# Learning a Protein Interface One Mutation at a Time: A Minibinder for a DUF6907 Domain Protein

Target, DUF6907 domain-containing protein from *Streptomyces huasconensis*: MSTLATPEPPVSPARGTRLVPTRIGTWSRSQIAYIQCPIWCTEDHADSPSALEDISHYGEPDGMAVPSFLGDNDAHYSWWARIECDPSSDDERMSAAHLIVGDESTFEARITVEMADQLADDLIAFATAVRDMARVARVANEADAG

Starting binder, a 64-residue minibinder: MEGMTLKQQRKRLKYLARKLVRLDPSKKEYVHAAEREHEEANPEQRVEIIERLEEAIAAVRAAR

In silico complex, binder last:
């Protein structure tokens, strides 16, 4: 390994990771180095420089929009989640793979995998309730028409 | 911003930059310029840069 300029990538990355080029440093002085990047991470680590301690991994977000017939295009009704980890964090909750859940505004929550499992159960229950509310509303509308 | 370490501020900056570009990809050079400015900034300027990114995000959302 060179003692100066650019570290060489590991020969074999750890399971569940791939080696990716990463821009390390500052805008005025950066180098490309290879890091182990989780397979779920979609971040382009070479796009802009970061100190090694600032590198985090981000999964592809998934989410849904909540429609409104009143023509409001307020993104506050859209929800999304993605996987994240901060390998350099002293907080094990942050350095472990966890989720960020947010809307397109100011709401943001960081949750553990266990918390995410509970949230998923609650969302399934809520989805069932929404369908039932729609059924009740439909019945009411049919009664008015009849 | 009070009580935040420089590392925490850089993480906040990257978070806001990623969020702005996700909402409006044409802002890529804008956020890169903000990152460069932040590297040379004093503590007061660092707060101002973060606030500008927060305002830019709010403006993009208001236009949607």
């Amino acid at each position: 390994m060179s003692t100066l300029a650019t570290p060489e990538p590991p020969v074999s990355p750890a399971r569940g990771t791939r080696l990716v080029p990463t821009r390390i440093g500052t805008w005025s002085r950066s180098q490309i180095a290879y890091i182990q990047c989780p397979i779920w991470c979609t971040e382009d680590h070479a796009d802009s420089p970061s100190a090694l301690e600032d590198i985090s991994h981000y999964g592809e977000p998934d989410g849904m929009a909540v429609p409104s017939f009143l023509g409001d295009n307020d993104a506050h009704y859209s929800w999304w989640a993605r996987i994240e980890c901060d390998p350099s964090s002293d907080d094990e909750r942050m350095s472990a793979a966890h989720l960020i859940v947010g809307d397109e505004s100011t709401f943001e929550a960081r949750i553990t995998v266990e918390m995410a499992d509970q949230l998923a159960d609650d969302l399934i229950a809520f989805a069932t309730a929404v369908r039932d509310m729609a059924r009740v509303a439909r019945v009411a509308n049919e009664a008015d028409a009849g | 911003m009070e009580g935040m370490t420089l590392k925490q501020q850089r993480k906040r900056l990257k978070y806001l930059a990623r969020k702005l570009v996700r909402l409006d990809p044409s802002k890529k050079e804008y956020v890169h310029a903000a990152e460069r400015e932040h590297e040379e900034a004093n503590p007061e300027q660092r707060v101002e840069i973060i606030e500008r990114l927060e305002e830019a995000i709010a403006a993009v959302r208001a236009a949607r």

Every structure and every outcome below is computed; no laboratory measurement of binding stands behind any of them.

## Mutant 1: glutamate 35 to histidine, arginine 36 to histidine

The starting design is the first reference. Against it, this pair of mutations on binder helix 2 is predicted to be harmful. In the reference, Glu35 hydrogen-bonds to target Trp27 and lies against it, and Arg36 also rests on that ring. The mutant's placement is too uncertain to read new contacts. Losing two longer side chains beside Trp27 may contribute, but the pair cannot be separated. The reference stays.

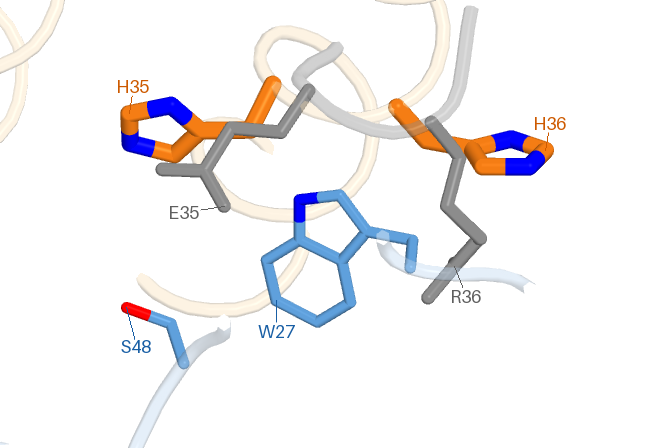
Glutamate 35 and arginine 36 to histidine, with the old side chains in gray, the new ones in orange and target residues Trp27 and Ser48 in blue. In every panel, a dashed line is a polar contact in that particular model; the text follows the consensus of the predictions, so the two can differ.

## Mutant 2: arginine 10 to tyrosine

With this single mutation on helix 1, the modelled interface deteriorates. Arg10 forms salt bridges with target Glu53 and Asp54. Tyr10 still touches Asp54 and gains a hydrogen bond to Ser50, while the binder's Lys7 picks up a salt bridge with Asp54. The likely reason is charge: neutral tyrosine cannot pair with two acids as arginine does. Arg10 is kept.

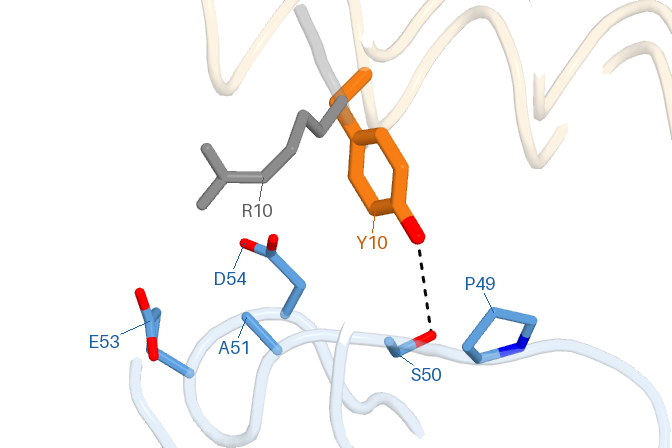
Arginine 10 to tyrosine, beside target residues Pro49, Ser50, Ala51, Glu53 and Asp54.

## Mutant 3: tyrosine 15 to arginine

The modelled interaction gets stronger with this one mutation in helix 1. Tyr15 hydrogen-bonds to target Glu108 and lies against it. Arg15 instead forms salt bridges with both Glu84 and Glu108, although it also sits near the like-charged Arg82 and Arg110, and the binder's Lys11 loses a hydrogen bond to Ser56. Pairing with two acids probably outweighs the nearby positive charge. This mutant becomes the reference, so Arg15 is carried forward.

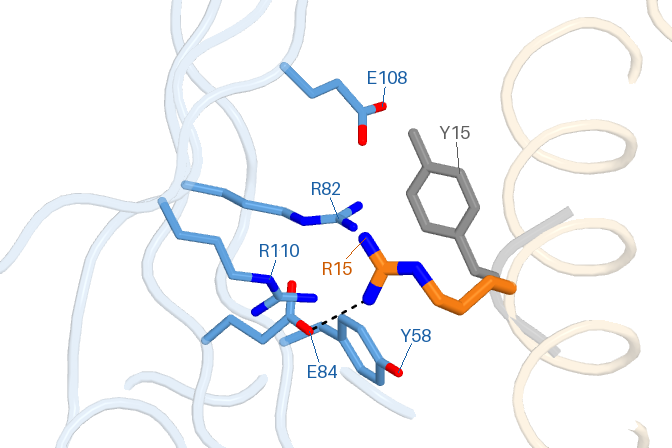
Tyrosine 15 to arginine, among target residues Tyr58, Arg82, Glu84, Glu108 and Arg110.

## Mutant 4: arginine 22 to serine, histidine 32 to glutamine, glutamate 39 to valine, arginine 61 to glutamine

Together, these four mutations are predicted to be very harmful. In the reference, Arg22 on helix 1 touches target Pro61 but sits near Arg82. On helix 2, His32 lies on Trp27 and hydrogen-bonds to Asp47, while Glu39 covers Thr26 and Trp27 and hydrogen-bonds to Trp27's backbone. Arg61, on helix 3, makes only slight contact with Glu104 and Ser105. The mutant has no dependable placement, so its contacts cannot say which change matters most. The reference stays.

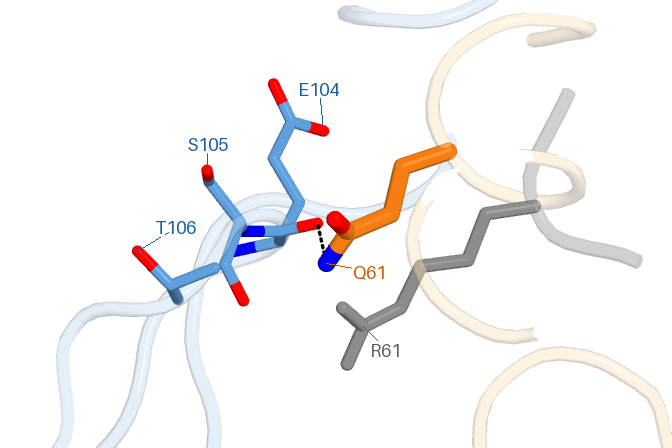
Arginine 61 to glutamine, near target residues Glu104, Ser105 and Thr106.

## Mutant 5: histidine 32 to arginine, glutamate 39 to aspartate

The modelled interaction gets weaker with this helix 2 pair. Arg32 gains a salt bridge with target Asp47 but gives up His32's contact with Trp27. Asp39 keeps Thr26 and the hydrogen bond to Trp27's backbone, yet no longer covers the Trp27 side chain. Glu35 also loses its hydrogen bond to Trp27, while Lys11 gains contacts with Asp54 and Ser56. Reduced cover over a large aromatic ring is a plausible cause. Neither mutation is kept.

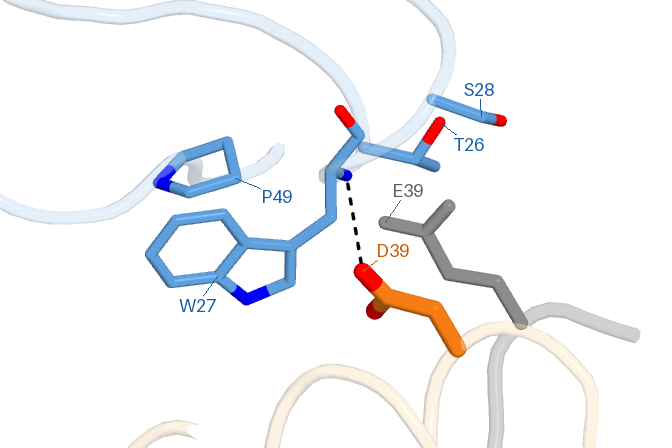
Glutamate 39 to aspartate, with target residues Thr26, Trp27, Ser28 and Pro49.

## Mutant 6: arginine 15 to histidine, histidine 32 to arginine

This pair, too, is predicted to be harmful. His15 retains only a hydrogen bond to target Glu108, where Arg15 has salt bridges with Glu84 and Glu108. Arg32 this time stays on Trp27, reaches Ser48 and pairs with Asp47. Elsewhere, Lys11, Lys14 and Glu35 each lose a hydrogen bond. The shorter, less strongly charged histidine at position 15 may be part of the problem, though the pair is not separated. The reference is unchanged.

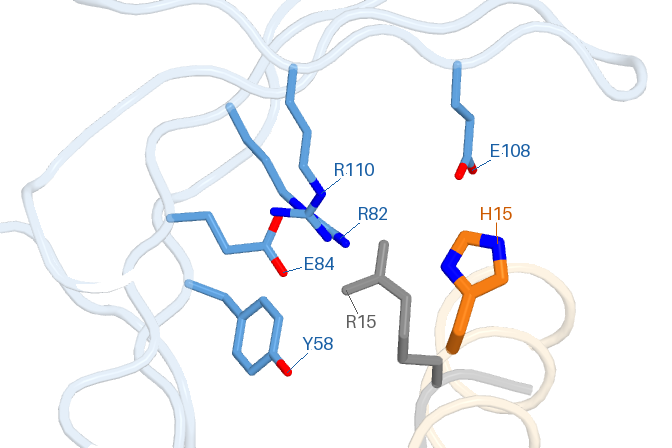
Arginine 15 to histidine, with target residues Tyr58, Arg82, Glu84, Glu108 and Arg110.

## Mutant 7: glutamine 9 to leucine, arginine 15 to tyrosine, lysine 27 to arginine, asparagine 42 to aspartate

With these four changes, the modelled interface deteriorates. Positions 9, 27 and 42 have no lasting target contact before or after. At position 15, tyrosine returns to its hydrogen bond and close contact with target Glu108, and both of arginine's salt bridges disappear. That loss of charge pairing is the likeliest explanation, and it agrees with the single mutation at this position. Arg15 remains.

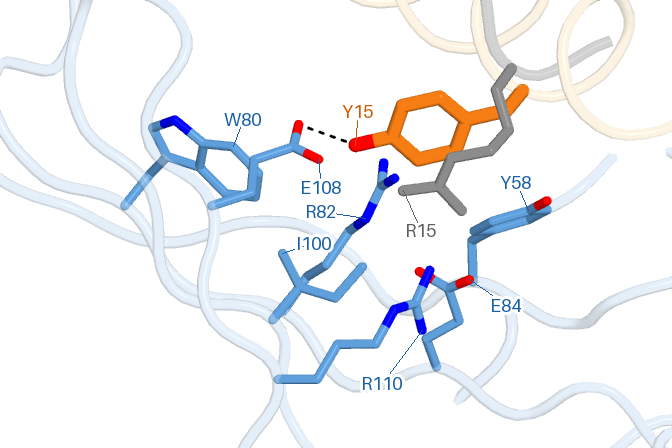
Arginine 15 to tyrosine, with target residues Tyr58, Trp80, Arg82, Glu84, Ile100, Glu108 and Arg110.

## Mutant 8: lysine 14 to tyrosine, lysine 28 to arginine, histidine 32 to valine, glutamate 35 to lysine

This set is predicted to be very harmful. In the reference, Lys14 hydrogen-bonds to target Ser48, Ser50 and the backbone of Pro49; Lys28 pairs with Asp47; His32 and Glu35 both engage Trp27. The mutant's placement is unreliable, so new contacts cannot be judged. Removing polar groups at positions 14 and 32 may hurt, but no single change can be blamed. All four are dropped.

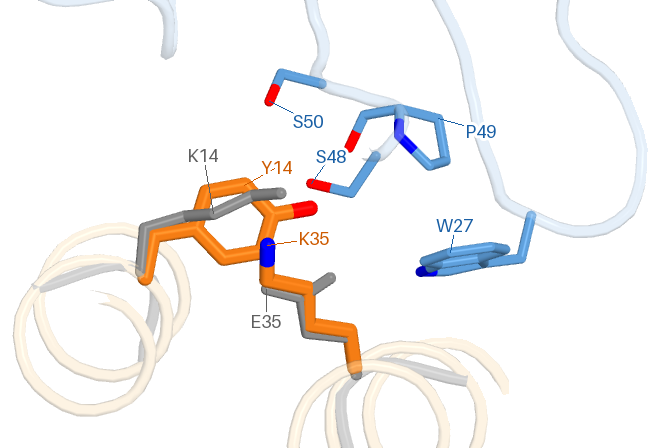
Lysine 14 to tyrosine and glutamate 35 to lysine, laid onto the earlier design's pose, with target residues Trp27, Ser48, Pro49 and Ser50.

## Mutant 9: arginine 18 to glutamate, lysine 19 to alanine

The modelled interaction gets weaker with these neighboring helix 1 mutations. Arg18 pairs with target Glu43 and both hydrogen-bonds to and lies on Tyr58; Glu18 instead sits near Glu43, a like charge, and pairs with Arg82. Ala19 loses lysine's salt bridge with Glu108, and Arg15 loses its link to Glu84. Placing one acid near another is a probable cost. The reference stays.

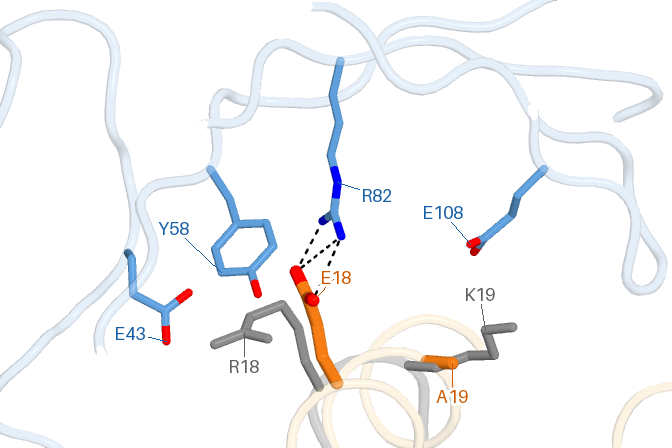
Arginine 18 to glutamate and lysine 19 to alanine, with target residues Glu43, Tyr58, Arg82 and Glu108.

## Mutant 10: lysine 11 to arginine, lysine 19 to alanine, glutamate 39 to glutamine, arginine 61 to tyrosine

Combined, these mutations are predicted to be harmful. Arg11 keeps the salt bridge with target Asp86 and touches Met94, but nears Arg110 and loses hydrogen bonds to the backbones of Glu53 and Asp54. Ala19 again loses the Glu108 salt bridge. Gln39 no longer covers the Trp27 side chain, while Tyr61 contacts Glu104 more firmly. The whole binder also shifts, so the contacts do not isolate a cause. None is carried forward.

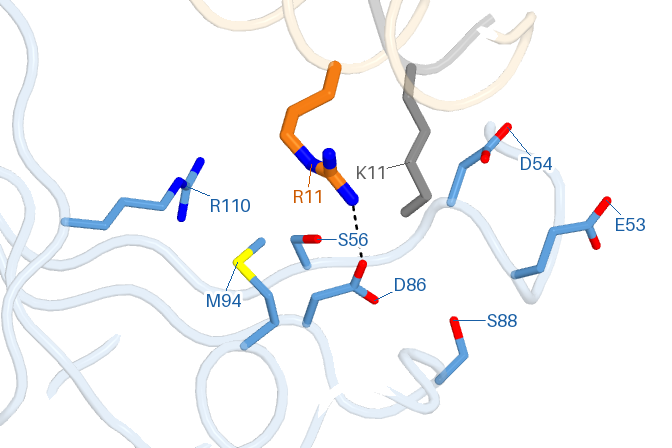
Lysine 11 to arginine, with target residues Glu53, Asp54, Ser56, Asp86, Ser88, Met94 and Arg110.

## Mutant 11: arginine 10 to leucine, lysine 14 to tyrosine, arginine 15 to aspartate, arginine 18 to methionine

The modelled interface deteriorates severely with these four helix 1 mutations. Arg10, Arg15 and Arg18 pair with target acids Glu53 and Asp54, Glu84 and Glu108, and Glu43, respectively, while Lys14 hydrogen-bonds around Ser48 to Ser50. The mutant's placement is not dependable. Stripping four positive charges from a face opposite so many acids is a reasonable explanation for the group, not for any one member. The reference stays.

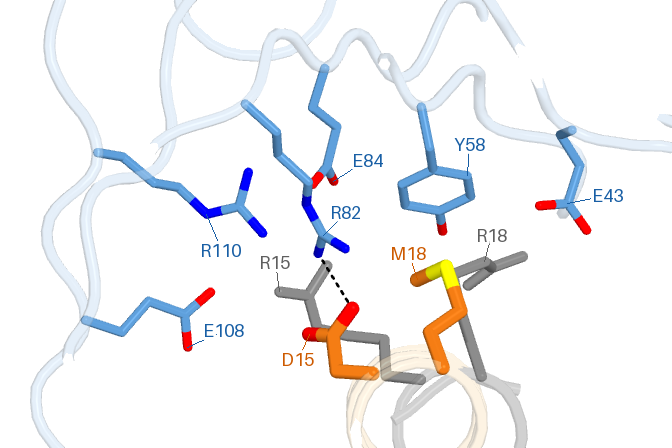
Arginine 15 to aspartate and arginine 18 to methionine, with target residues Glu43, Tyr58, Arg82, Glu84, Glu108 and Arg110.

## Mutant 12: lysine 7 to arginine, arginine 18 to isoleucine, arginine 22 to glutamate, glutamate 35 to methionine

As a group, these mutations are predicted to be helpful. Arg7 pairs with target Asp54 and Asp86, where Lys7 only touched Glu53. Ile18 stays on Tyr58 but gives up the Glu43 salt bridge, which Lys14 now supplies. Glu22 keeps Pro61 and pairs with Arg82, replacing a like-charge encounter. Met35 loses a hydrogen bond but covers both Trp27 and Ser48. Better charge matching probably helps, although Arg15 loses its pairing with Glu84 and no mutation earns sole credit. All four enter the new reference.

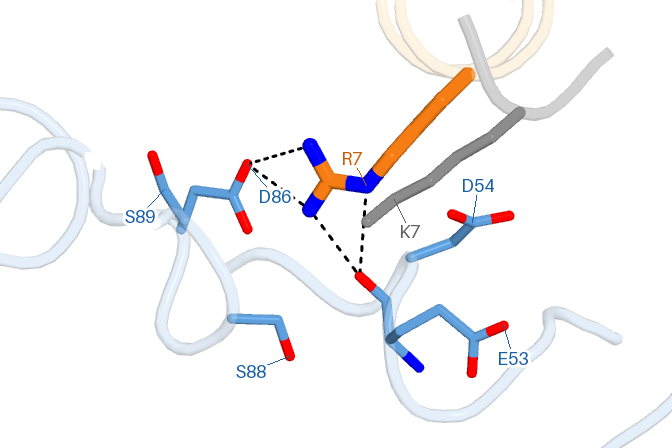
Lysine 7 to arginine, with target residues Glu53, Asp54, Asp86, Ser88 and Ser89.

## Mutant 13: lysine 11 to arginine, lysine 19 to glycine, glutamate 22 to serine, arginine 64 to histidine

These four together are predicted to be very harmful. Arg11 pairs with target Glu84 and Asp86 but nears Arg110 and loses Asp54 and Ser56. Gly19 abandons Trp80 and Glu108, Ser22 abandons Pro61 and Arg82, and His64, in a loop, loses arginine's contact with His76. Three smaller side chains that no longer reach the target offer a likely shared reason. The reference stays.

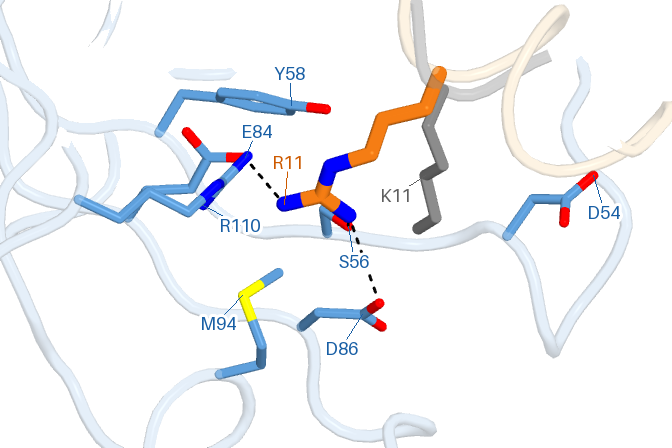
Lysine 11 to arginine, with target residues Asp54, Ser56, Tyr58, Glu84, Asp86, Met94 and Arg110.

## Mutant 14: lysine 11 to valine, lysine 19 to methionine

With this helix 1 pair, the modelled interaction gets stronger. Val11 keeps contact with target Asp54 but drops lysine's hydrogen bonds and its salt bridge with Asp86. Met19 stays on Trp80 and gives up the Glu108 salt bridge. Nearby, Lys14 gains a hydrogen bond to Ser48's backbone, while Arg7 loses its pairing with Asp54. Greasy methionine may suit Trp80, but the contacts do not fully explain the gain. Both mutations join the reference.

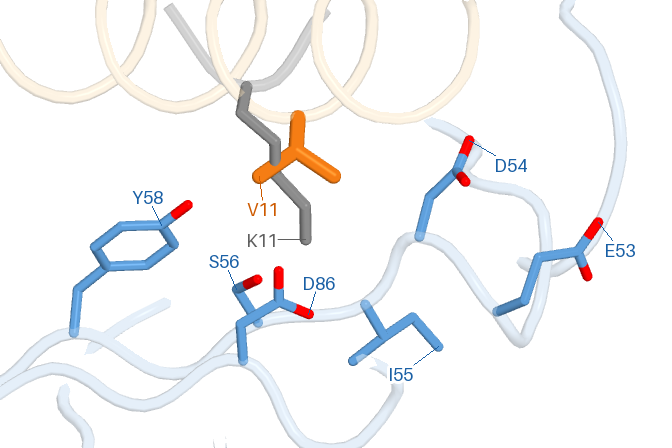
Lysine 11 to valine, with target residues Glu53, Asp54, Ile55, Ser56, Tyr58 and Asp86.

## Mutant 15: methionine 19 to lysine, alanine 62 to tyrosine

Here the modelled interface deteriorates. Lys19 remains on target Trp80 and regains the Glu108 salt bridge; Tyr62, on helix 3, makes a new contact with Tyr77, where Ala62 had none. Lys14 and Arg61 each lose a hydrogen bond to the target's backbone. Since contacts are both gained and lost, they do not clearly explain the result. Met19 and Ala62 stay.

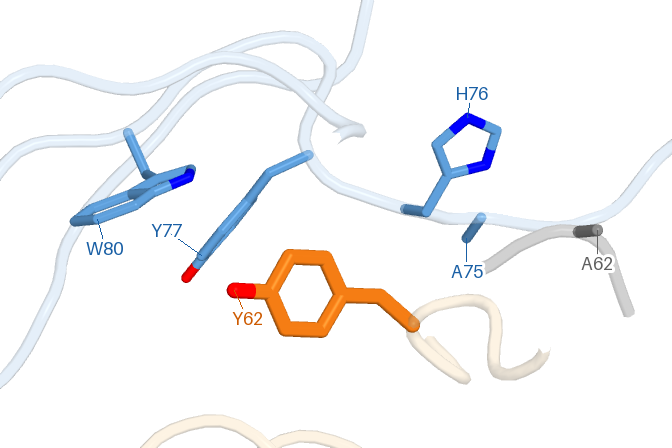
Alanine 62 to tyrosine, with the old binder laid onto the new pose and target residues Ala75, His76, Tyr77 and Trp80.

## Mutant 16: lysine 28 to phenylalanine, methionine 35 to phenylalanine, glutamate 39 to alanine, arginine 61 to serine

This group is predicted to be very harmful. In the reference, Lys28 pairs with target Asp47, Met35 covers Trp27 and Ser48, Glu39 holds Thr26 and Trp27, and Arg61 touches Glu104 and hydrogen-bonds to Ser105's backbone. No trustworthy placement emerges for the mutant. Losing charged groups at three positions may matter, but the effects cannot be divided. The reference is retained.

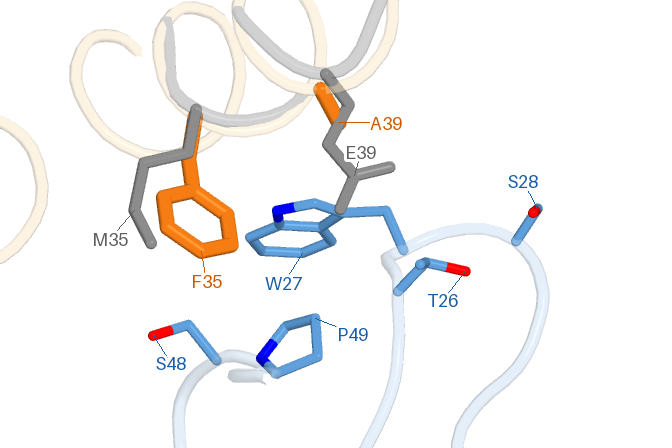
Glutamate 39 to alanine and methionine 35 to phenylalanine, laid onto the earlier design's pose, with target residues Thr26, Trp27, Ser28, Ser48 and Pro49.

## The final design

The overall best is the mutant carrying valine 11 and methionine 19 on top of arginine 7, arginine 15, isoleucine 18, glutamate 22 and methionine 35. It is predicted to be far better than the starting design, and its modelled placement is confident.

Final binder: MEGMTLRQQRVRLKRLAIMLVELDPSKKEYVHAAMREHEEANPEQRVEIIERLEEAIAAVRAAR

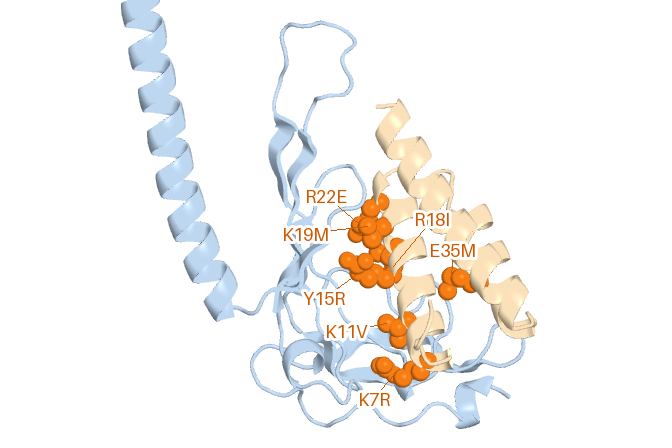
The whole final complex, with the target in pale blue, the binder in pale orange and the side chains that differ from the start as orange spheres.

## What this target wants from a binder

The predictions favor a helix 1 rich in positive charge, facing the target's acids. The clearest case is position 15, where arginine pairs with Glu84 and Glu108 and outperforms tyrosine in a single mutation. Arginine also beats tyrosine at position 10, near Glu53 and Asp54. Lysine 14 looks worth keeping for Glu43 and the Ser48 to Ser50 loop, though tyrosine there was tried only within larger groups.

Charge must match its surroundings. Glutamate at position 22 suits Arg82, and arginine at position 7 suits Asp86, but both arrived in a group. Positions 18, 11 and 19 tolerate uncharged side chains in the best design: isoleucine against Tyr58, valine beside Asp54 and methionine on Trp80. Alanine or glycine at 19 loses contact and appears only in weaker mutants.

On helix 2, the predictions favor keeping cover over Trp27: histidine 32, methionine 35, arginine 36 and glutamate 39, with lysine 28 pairing with Asp47. On helix 3, arginine 61 is the safer choice near Glu104 and Ser105. Most alternatives at these positions were tested in combination, so their individual costs remain uncertain.

What to avoid, then, is an acid beside Glu43, loss of the paired charge at position 15, and side chains too short to reach the target. A new contact alone is no guarantee of a stronger predicted interaction.